Side-chain swaps in an antibody Fv against a Halomonas head-tail connector protein

This site on the Halomonas head-tail connector protein mixes aromatic, polar and charged side chains across helices and loops. An antibody must cover the nonpolar surface while compensating polar groups for the water they lose. None of these binders was made or assayed, so all structures and binding effects are predictions.

Target sequence: MLDLEIIKQQCRIEPDESDEDQLLETYSNAARRYVENYTDRSLFETPEAALLSGAESPLVLDDDITTAMLVYIAYRFEDRQGEKPLPPAVNEILWPYRRLGV

Starting Fv: VH: EVQLQQSGAELVKPGASVKLSCTASGFTFTDYFMHWVKQRPEQGLEWIGRINPGNGNTKYDPKFQGKATITADTSSNSAYLQLSSLTSEDTAVYYCSRENDILFLGYWGQGTLVTVSA VL: DIQMTQSPSSLSASLGGKVTITCKASQDVYGLLAWYQHKPGKGPRLLIHYASILRPGIPSRFSGSGSGRDYSFSISNLEPEDIATYYCLQTSSGLTFGGGTKLEIK

Folding the sequences together gives this model.
């Protein structure tokens, strides 16, 4: 979903370092799931993919969501044990994108 | 300290319904999904579904559609699991769980035994 | 729906030994996999998340690895308190537990 090169830039990893590529991809997938859980919506890269999926409340990747995902990834990369609360900025960016329920 | 306190054991007859409770403390209740998990003897763990207490939205494993209803009450910081049309297959321990990173089930209640017996 | 096939269903091993448990998914779960320890009368305990990352306070003799559809969990230097049932959980699409592995120490 996100380019590995942009992820490395956010994490301050040299572009040609590949030792952490698998973990960064795992955290990128975790960021996607975080966005979907927080917003209660399915996340797609393009409007065409969202339409093709038939999802009821699709969310299409944009610059705000990308920013929230990069903050998530970088924070998890720094705190590998995963117990610290995320920076408030992640939820603050995603708040307007939530599906409102009943 | 995160705590999930579940209601006591239930002995119920086939065909009846039961409503289990899970009361949360030590965190902001509306910030986290609450999950329910079934554990039958010798059959392991099965995810039932979850609720977003902030908006009331639910998702269920297809196997529990029509069997389980998950609700939440933000005034009492409680999640509920209602099981309908009970059969012997519903005899199990039921756990509530809070996610620890919106992705994984990191905090668990003590479990509630439901026994369905004629 | 993602199915998780966990193997073996039961294990017996000696104190100080090593055991390995595997989970295979019916489709890629992208490293969104956890390992739990479950003892009777208590809720499950999260040991490992993100396939390989130990939770705070979990001894390093527990480990996890894998990617795609294939994941492994190992316990080295087995201790008596490791007697439990162990489960994997995928969270990529819905939540699916593996069938469990009952570990006994002889």
């Amino acid at each position: 979903m996100l380019d590995l090169e942009i992820i490395k830039q956010q994490c301050r990893i040299e572009p040609d370092e590949s030792d952490e590529d698998q973990l960064l991809e795992t955290y990128s997938n975790a960021a996607r799931r975080y966005v979907e859980n927080y917003t209660d919506r399915s996340l797609f890269e393009t409007p065409e993919a969202a339409l093709l999926s038939g999802a009821e409340s699709p969310l299409v990747l944009d610059d705000d969501i990308t920013t929230a995902m990069l903050v998530y990834i970088a924070y998890r990369f720094e705190d590998r044990q995963g117990e610290k609360p995320l920076p408030p900025a992640v939820n603050e960016i995603l708040w307007p994108y939530r599906r409102l329920g009943v | 300290e995160v705590q999930l306190q579940q209601s006591g054991a239930e002995l119920v007859k086939p065909g009846a319904s039961v409503k289990l409770s899970c009361t949360a403390s030590g965190f902001t209740f509306t910030d986290y999904f609450m999950h329910w998990v079934k554990q039958r003897p010798e059959q392991g763990l099965e995810w039932i579904g979850r609720i977003n207490p902030g908006n009331g939205n639910t998702k269920y494993d297809p196997k529990f559609q029509g069997k389980a209803t998950i609700t939440a009450d933000t005034s009492s910081n409680s999640a509920y699991l209602q099981l309908s049309s009970l059969t012997s297959e519903d005899t199990a321990v039921y756990y509530c769980s809070r996610e620890n990173d919106i992705l994984f089930l990191g905090y668990w209640g003590q479990g509630t035994l439901v026994t369905v017996s004629a | 729906d993602i199915q998780m096939t966990q193997s073996p269903s039961s294990l017996s091993a000696s104190l100080g030994g090593k055991v390995t448990i595997t989970c295979k998914a019916s489709q890629d779960v992208y490293g969104l996999l956890a390992w739990y320890q479950h003892k009777p009368g208590k809720g499950p305990r999260l040991l490992i998340h993100y396939a390989s990352i130990l939770r705070p306070g979990i001894p390093s003799r527990f480990s996890g690895s894998g990617s795609g559809r294939d994941y492994s969990f190992s316990i080295s230097n087995l201790e008596p308190e490791d007697i439990a049932t162990y489960y994997c959980l995928q969270t990529s699409s819905g939540l699916t537990f593996g069938g469990g592995t009952k570990l006994e120490i002889k």

HC and LC mark the antibody's heavy (VH) and light (VL) chains, each numbered sequentially, not by an antibody scheme. Each step modified the template, the best design so far, and was compared with it.

Step 1 made the swaps HC R50→M + I102→L. R50 had formed a salt bridge with target D40, and I102 had rested on target Y34. Predicted binding was essentially unchanged, and the template stayed. M50 made no steady contact, while L102 lay against target Y34, N37 and Y38 and hydrogen-bonded to N37 through its backbone, possibly offsetting the lost bridge.

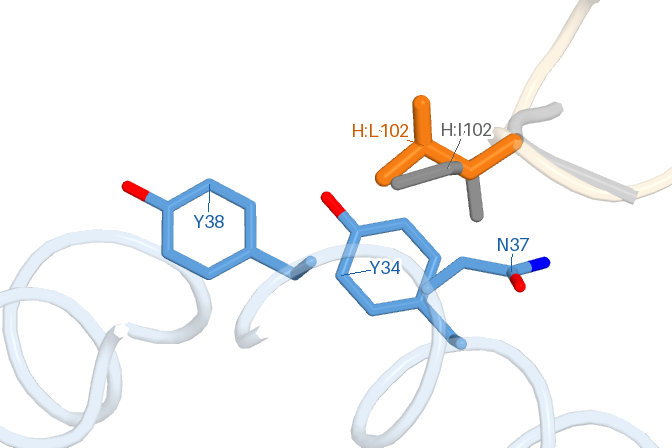
HC I102→L near target Y34, N37 and Y38, with the old side chain gray, the new one orange and target residues blue. Throughout, dashed lines are the polar contacts of just the one model drawn; the description keeps to bonds found in a majority of the models.

Step 2 tried LC G31→H + Y50→F. G31 had grazed target T26, while Y50 had covered target T26, Y27 and A30 and hydrogen-bonded to Y72. The variant was predicted to bind worse and was dropped. It could not be placed reliably. Losing the tyrosine hydroxyl or crowding the glycine's position could have been responsible.

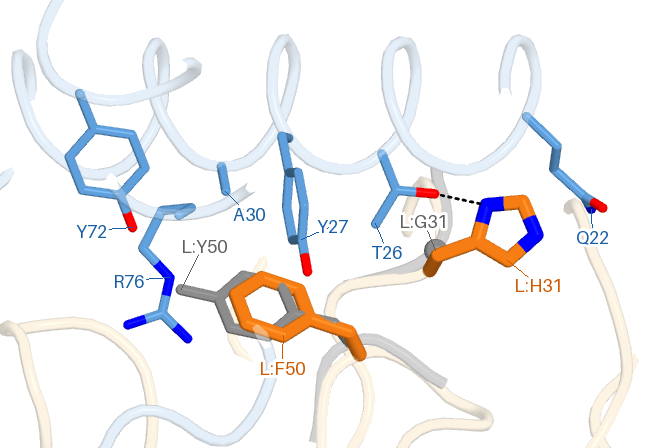
LC G31→H + Y50→F with target T26, Y27, A30 and Y72.

Step 3 combined HC K59→Y + LC L32→Y. The lysine had only brushed target D40, whereas the leucine had sat against target N29 and A30. This pair came out far behind in the prediction and was discarded. No dependable pose emerged, perhaps because a rigid ring fitted poorly against the helix.

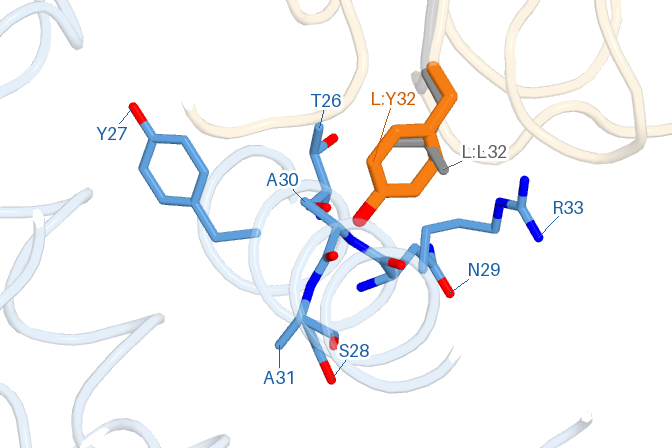
LC L32→Y near target N29 and A30, with the variant laid onto the earlier pose.

Step 4 introduced LC L32→T + R55→N, replacing that same leucine and an arginine salt-bridged to target E83. Predicted binding was far worse, and neither swap was kept. The pose was again uncertain. Threonine, branched next to the backbone, may have fitted poorly, or the lost charge may have mattered.

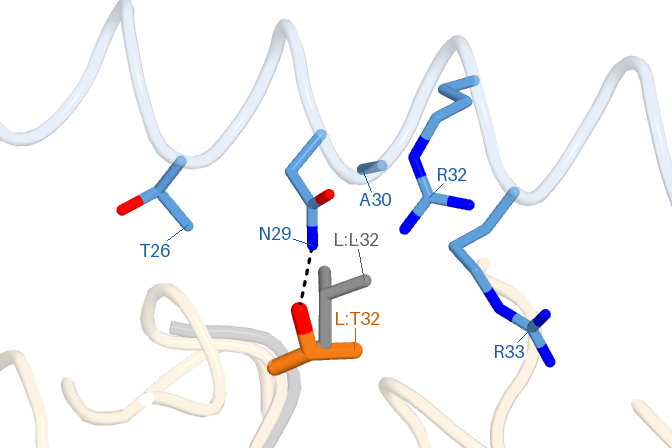
LC L32→T beside target N29, A30 and R33.

In step 5, HC N57→Q lengthened an amide that lay against target D40 and hydrogen-bonded to it. The prediction was about level, leaving the template in place. Glutamine kept the same contacts, suggesting that either length could reach the carboxylate.

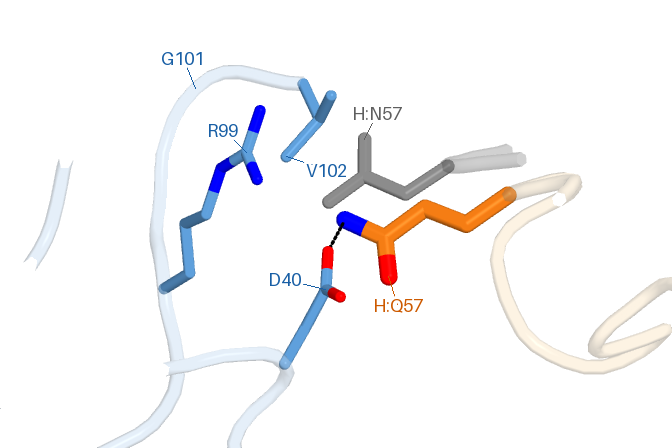
HC N57→Q near target D40 and R99.

Step 6 made HC R50→G + I102→P, at the residues contacting target D40 and Y34, respectively. The variant was predicted to bind about as well and was not adopted. G50 had no stable partner, and P102 settled against target Y72. As in step 1, the bridge to D40 appeared dispensable.

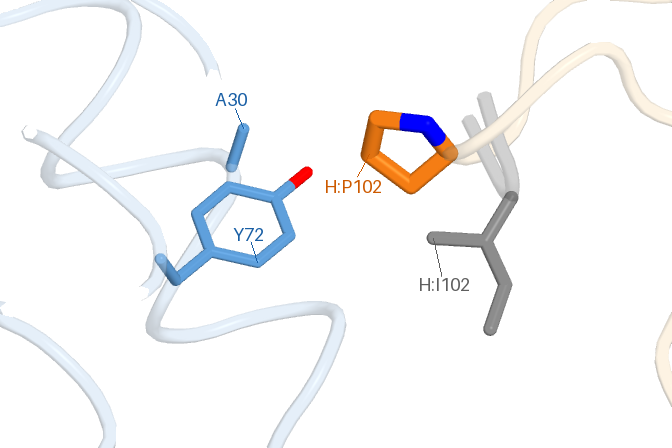
HC I102→P with target A30 and Y72, the old binder laid onto the new pose.

Step 7, HC D101→E, extended an acid that formed a salt bridge with target R76. It came out level in the prediction, so aspartate stayed. Glutamate lost the bridge and only skimmed target Y72 and G82, implying that this ion pair contributed little.

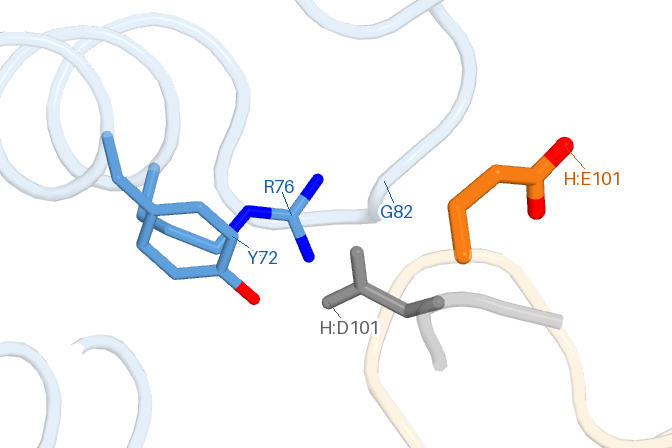
HC D101→E among target Y72, R76 and G82.

Step 8 tested LC Y50→I + P56→L. The tyrosine had spanned target T26, Y27, A30 and Y72, and the proline had leaned on target Q81 and E83. Far worse binding was predicted, and the pair was rejected. There was no trustworthy pose. Isoleucine lacked both ring and hydroxyl, which might explain a steeper fall than in step 2, although the proline's rigidity was also lost.

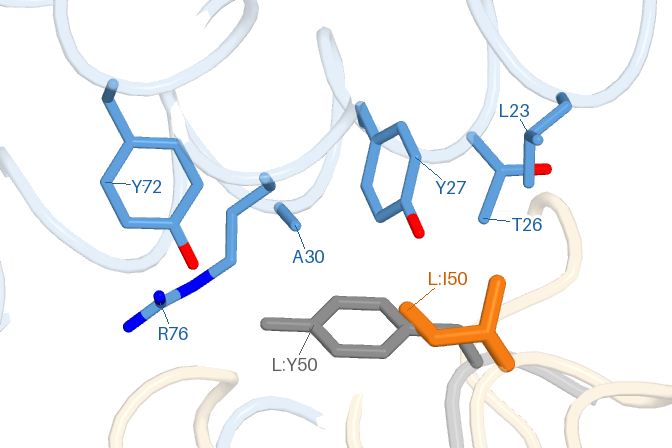
LC Y50→I facing target T26, Y27, A30 and Y72.

Step 9 was LC L32→W + T91→W. L32 had contacted target N29 and A30, and the backbone of T91 had hydrogen-bonded to target R33. The design fell far behind in the prediction and was set aside. Its placement was unresolved, plausibly because the bulky indoles crowded the helix.

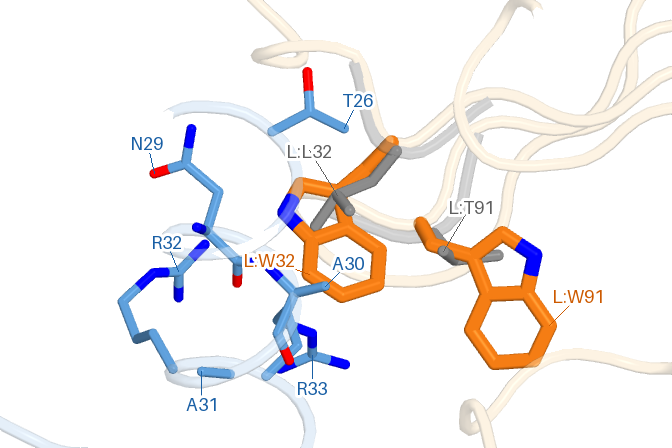
LC L32→W + T91→W near target N29, A30 and R33, with the variant laid onto the earlier pose.

Step 10 paired HC K59→L + LC Y30→S. K59 had been marginally in touch with target D40, and Y30 had rested on target N29. Predicted binding hardly moved, and the template stood. L59 had no lasting contact, S30 touched and hydrogen-bonded to N29, and HC D101 lost its bridge to target R76. Neither original side chain seemed essential.

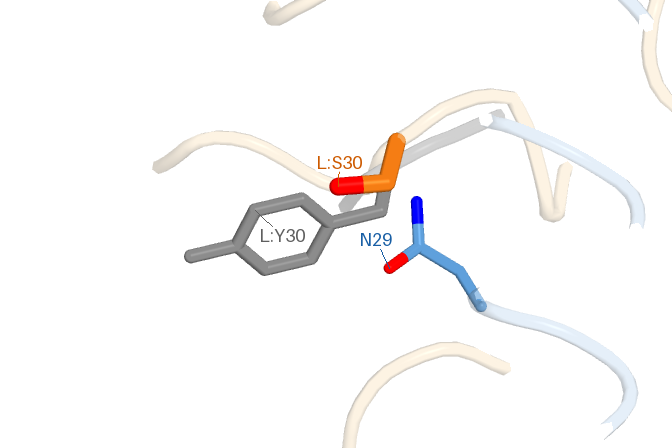
LC Y30→S beside target N29.

Step 11 brought in HC L103→Y + LC T91→L, replacing a leucine on target A30 and R33 and the threonine whose backbone bonded to R33. The prediction was a near tie, so neither was retained. Y103 lay against target Y34 and N37, L91 lay against R33, and both made backbone hydrogen bonds to R33. These gains may have balanced contacts lost with target R76 and R80.

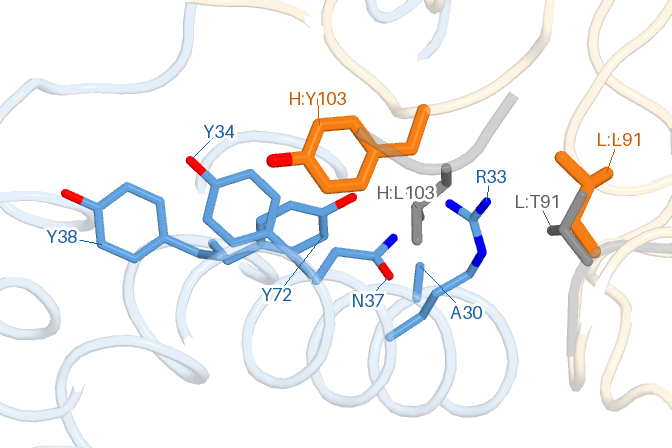
HC L103→Y + LC T91→L around target R33, Y34 and N37.

Step 12 applied HC L103→I + LC G31→A to the same leucine and the glycine next to target T26. This variant was predicted to bind worse and was abandoned. I103 kept R33 but lost A30, while A31 pressed on T26. Since step 11 had tolerated losing that A30 contact, a side chain at LC 31 was a plausible cause, consistent with step 2.

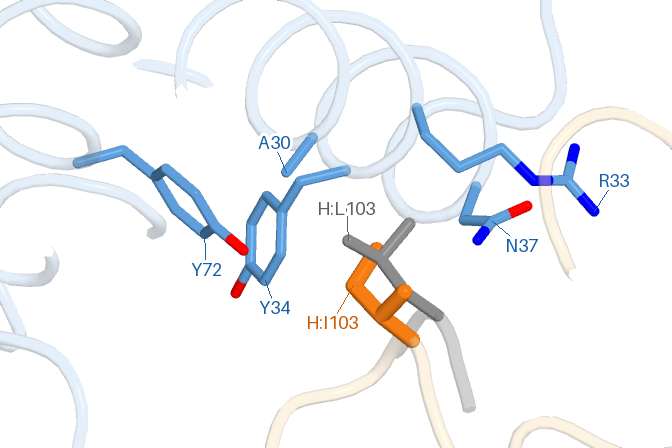
HC L103→I near target A30 and R33.

Step 13 made HC N55→G + LC L32→N. N55 had lightly touched target D40, R99 and G101, and L32 had covered target N29 and A30. The pair came out about even in the prediction and was not taken forward. G55 made no steady contact, but N32 hydrogen-bonded to N29 and the backbone of target T26. Asparagine resembles leucine in shape, which may explain why it was tolerated when variants carrying tyrosine, threonine or tryptophan fared poorly.

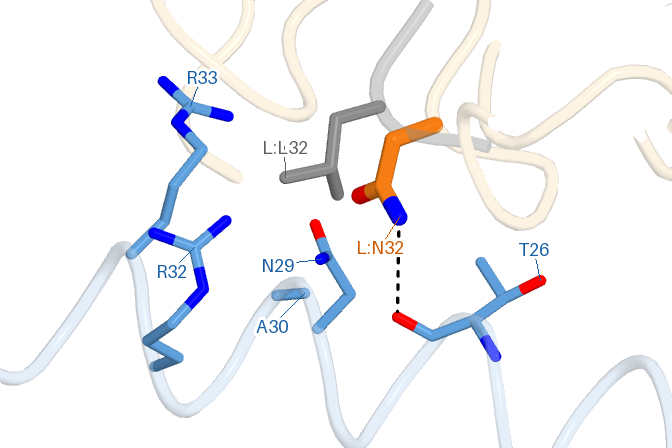
LC L32→N with target T26, N29 and A30.

Step 14 tried HC N100→R + LC G94→Y. The asparagine had barely reached target G82 and E83, and the glycine barely reached target R33. Binding was predicted to be similar, and the template remained. R100 hydrogen-bonded to the G82 backbone, while Y94 still only grazed R33, suggesting that both positions were peripheral.

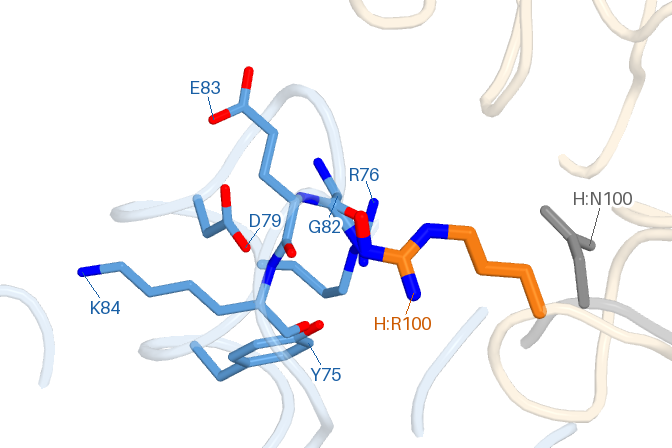
HC N100→R near target G82 and E83.

Step 15 combined HC I102→N + LC L95→E. I102 had rested on target Y34, and L95 had lacked a steady partner. The variant was predicted to bind better and became the template. N102 lay against target R76 and hydrogen-bonded to it, and E95 formed a salt bridge with target R33, although HC D101 lost its bridge to R76. Giving R33 a counter-charge probably helped, but neither swap was tested alone.

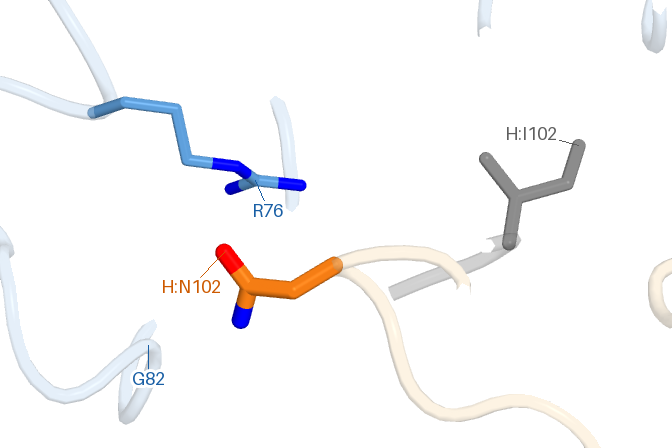
HC I102→N with target R76 and G82, the old binder laid onto the new pose.

Step 16 introduced LC Y30→E + T91→D. In the new template, Y30 had touched target N29, and the backbones of Y30 and T91 had hydrogen-bonded to target T26 and R33, respectively. The pair came out ahead in the prediction and was carried forward. E30 stayed on N29 and bridged to target R32, while D91 added a salt bridge to its backbone bond with R33. HC D101 regained its bridge to target R76 as HC N102 moved away. Charge pairing was the likely benefit, since variants with neutral replacements at these positions had brought no gain.

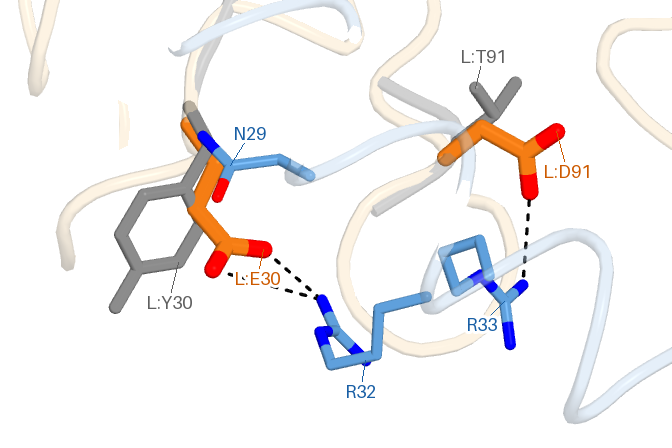
LC Y30→E + T91→D facing target N29, R32 and R33.

Step 17 was HC N102→Y. The asparagine had by then settled on target Y34, with a backbone hydrogen bond to target N37. Better binding was predicted, and the template took the tyrosine. It lay against target R76 and G82 and hydrogen-bonded to the backbone of target K84, while HC R50 and N52 gained bonds to target D40. Either the ring's reach or a resettling of the heavy chain could have helped.

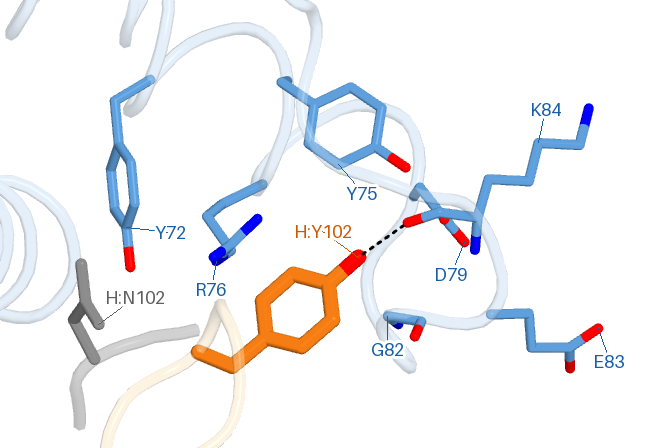
HC N102→Y near target R76, G82 and K84, the old binder laid onto the new pose.

Step 18, HC Y102→G, removed that ring from target R76, G82 and K84. The design was predicted to bind about equally, and tyrosine was retained. The G102 backbone hydrogen-bonded to target N37, as did HC R50, and HC K59 took over the salt bridge to target D40. The ring was apparently not essential, and the contacts did not explain why glycine matched it when asparagine had not.

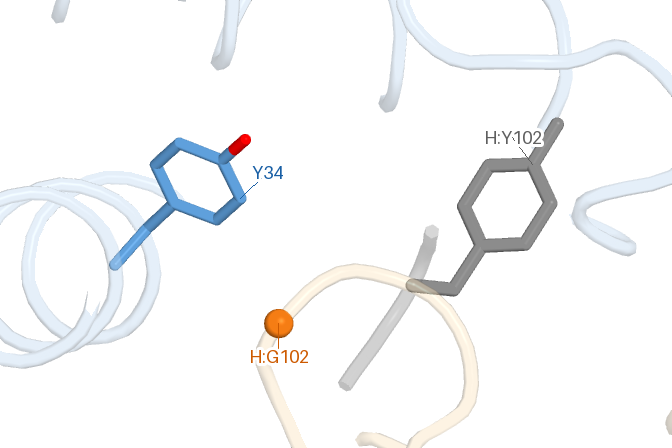
HC Y102→G near target Y34, the old binder laid onto the new pose.

The best design overall came from step 17 and carried HC I102→Y + LC Y30→E + T91→D + L95→E. It had a confidently modelled interface and was predicted to bind far better than the starting Fv.

Final Fv: VH: EVQLQQSGAELVKPGASVKLSCTASGFTFTDYFMHWVKQRPEQGLEWIGRINPGNGNTKYDPKFQGKATITADTSSNSAYLQLSSLTSEDTAVYYCSRENDYLFLGYWGQGTLVTVSA VL: DIQMTQSPSSLSASLGGKVTITCKASQDVEGLLAWYQHKPGKGPRLLIHYASILRPGIPSRFSGSGSGRDYSFSISNLEPEDIATYYCLQDSSGETFGGGTKLEIK

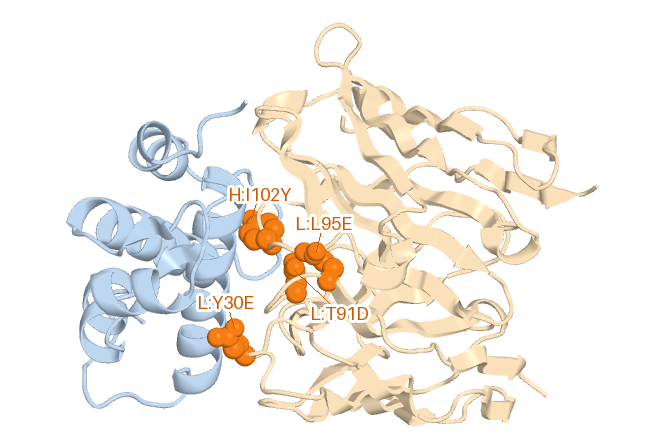
The final complex, with the target pale blue, the binder pale orange and side chains that differ from the start as orange spheres.

Overall, the predictions favored acidic side chains facing the target's helical arginines, at LC 30 for R32 and at LC 91 and 95 for R33. They also favored keeping LC Y50 across target T26, Y27 and A30, with its hydroxyl near Y72, and a leucine-shaped residue at LC 32 against target N29. HC 102 accepted tyrosine or glycine, and the salt bridges from HC R50 and D101 appeared expendable. The changes to avoid were rings or threonine at LC 32, tryptophan at LC 91, loss of LC Y50 and side chains at LC 31, although each was seen only alongside another swap.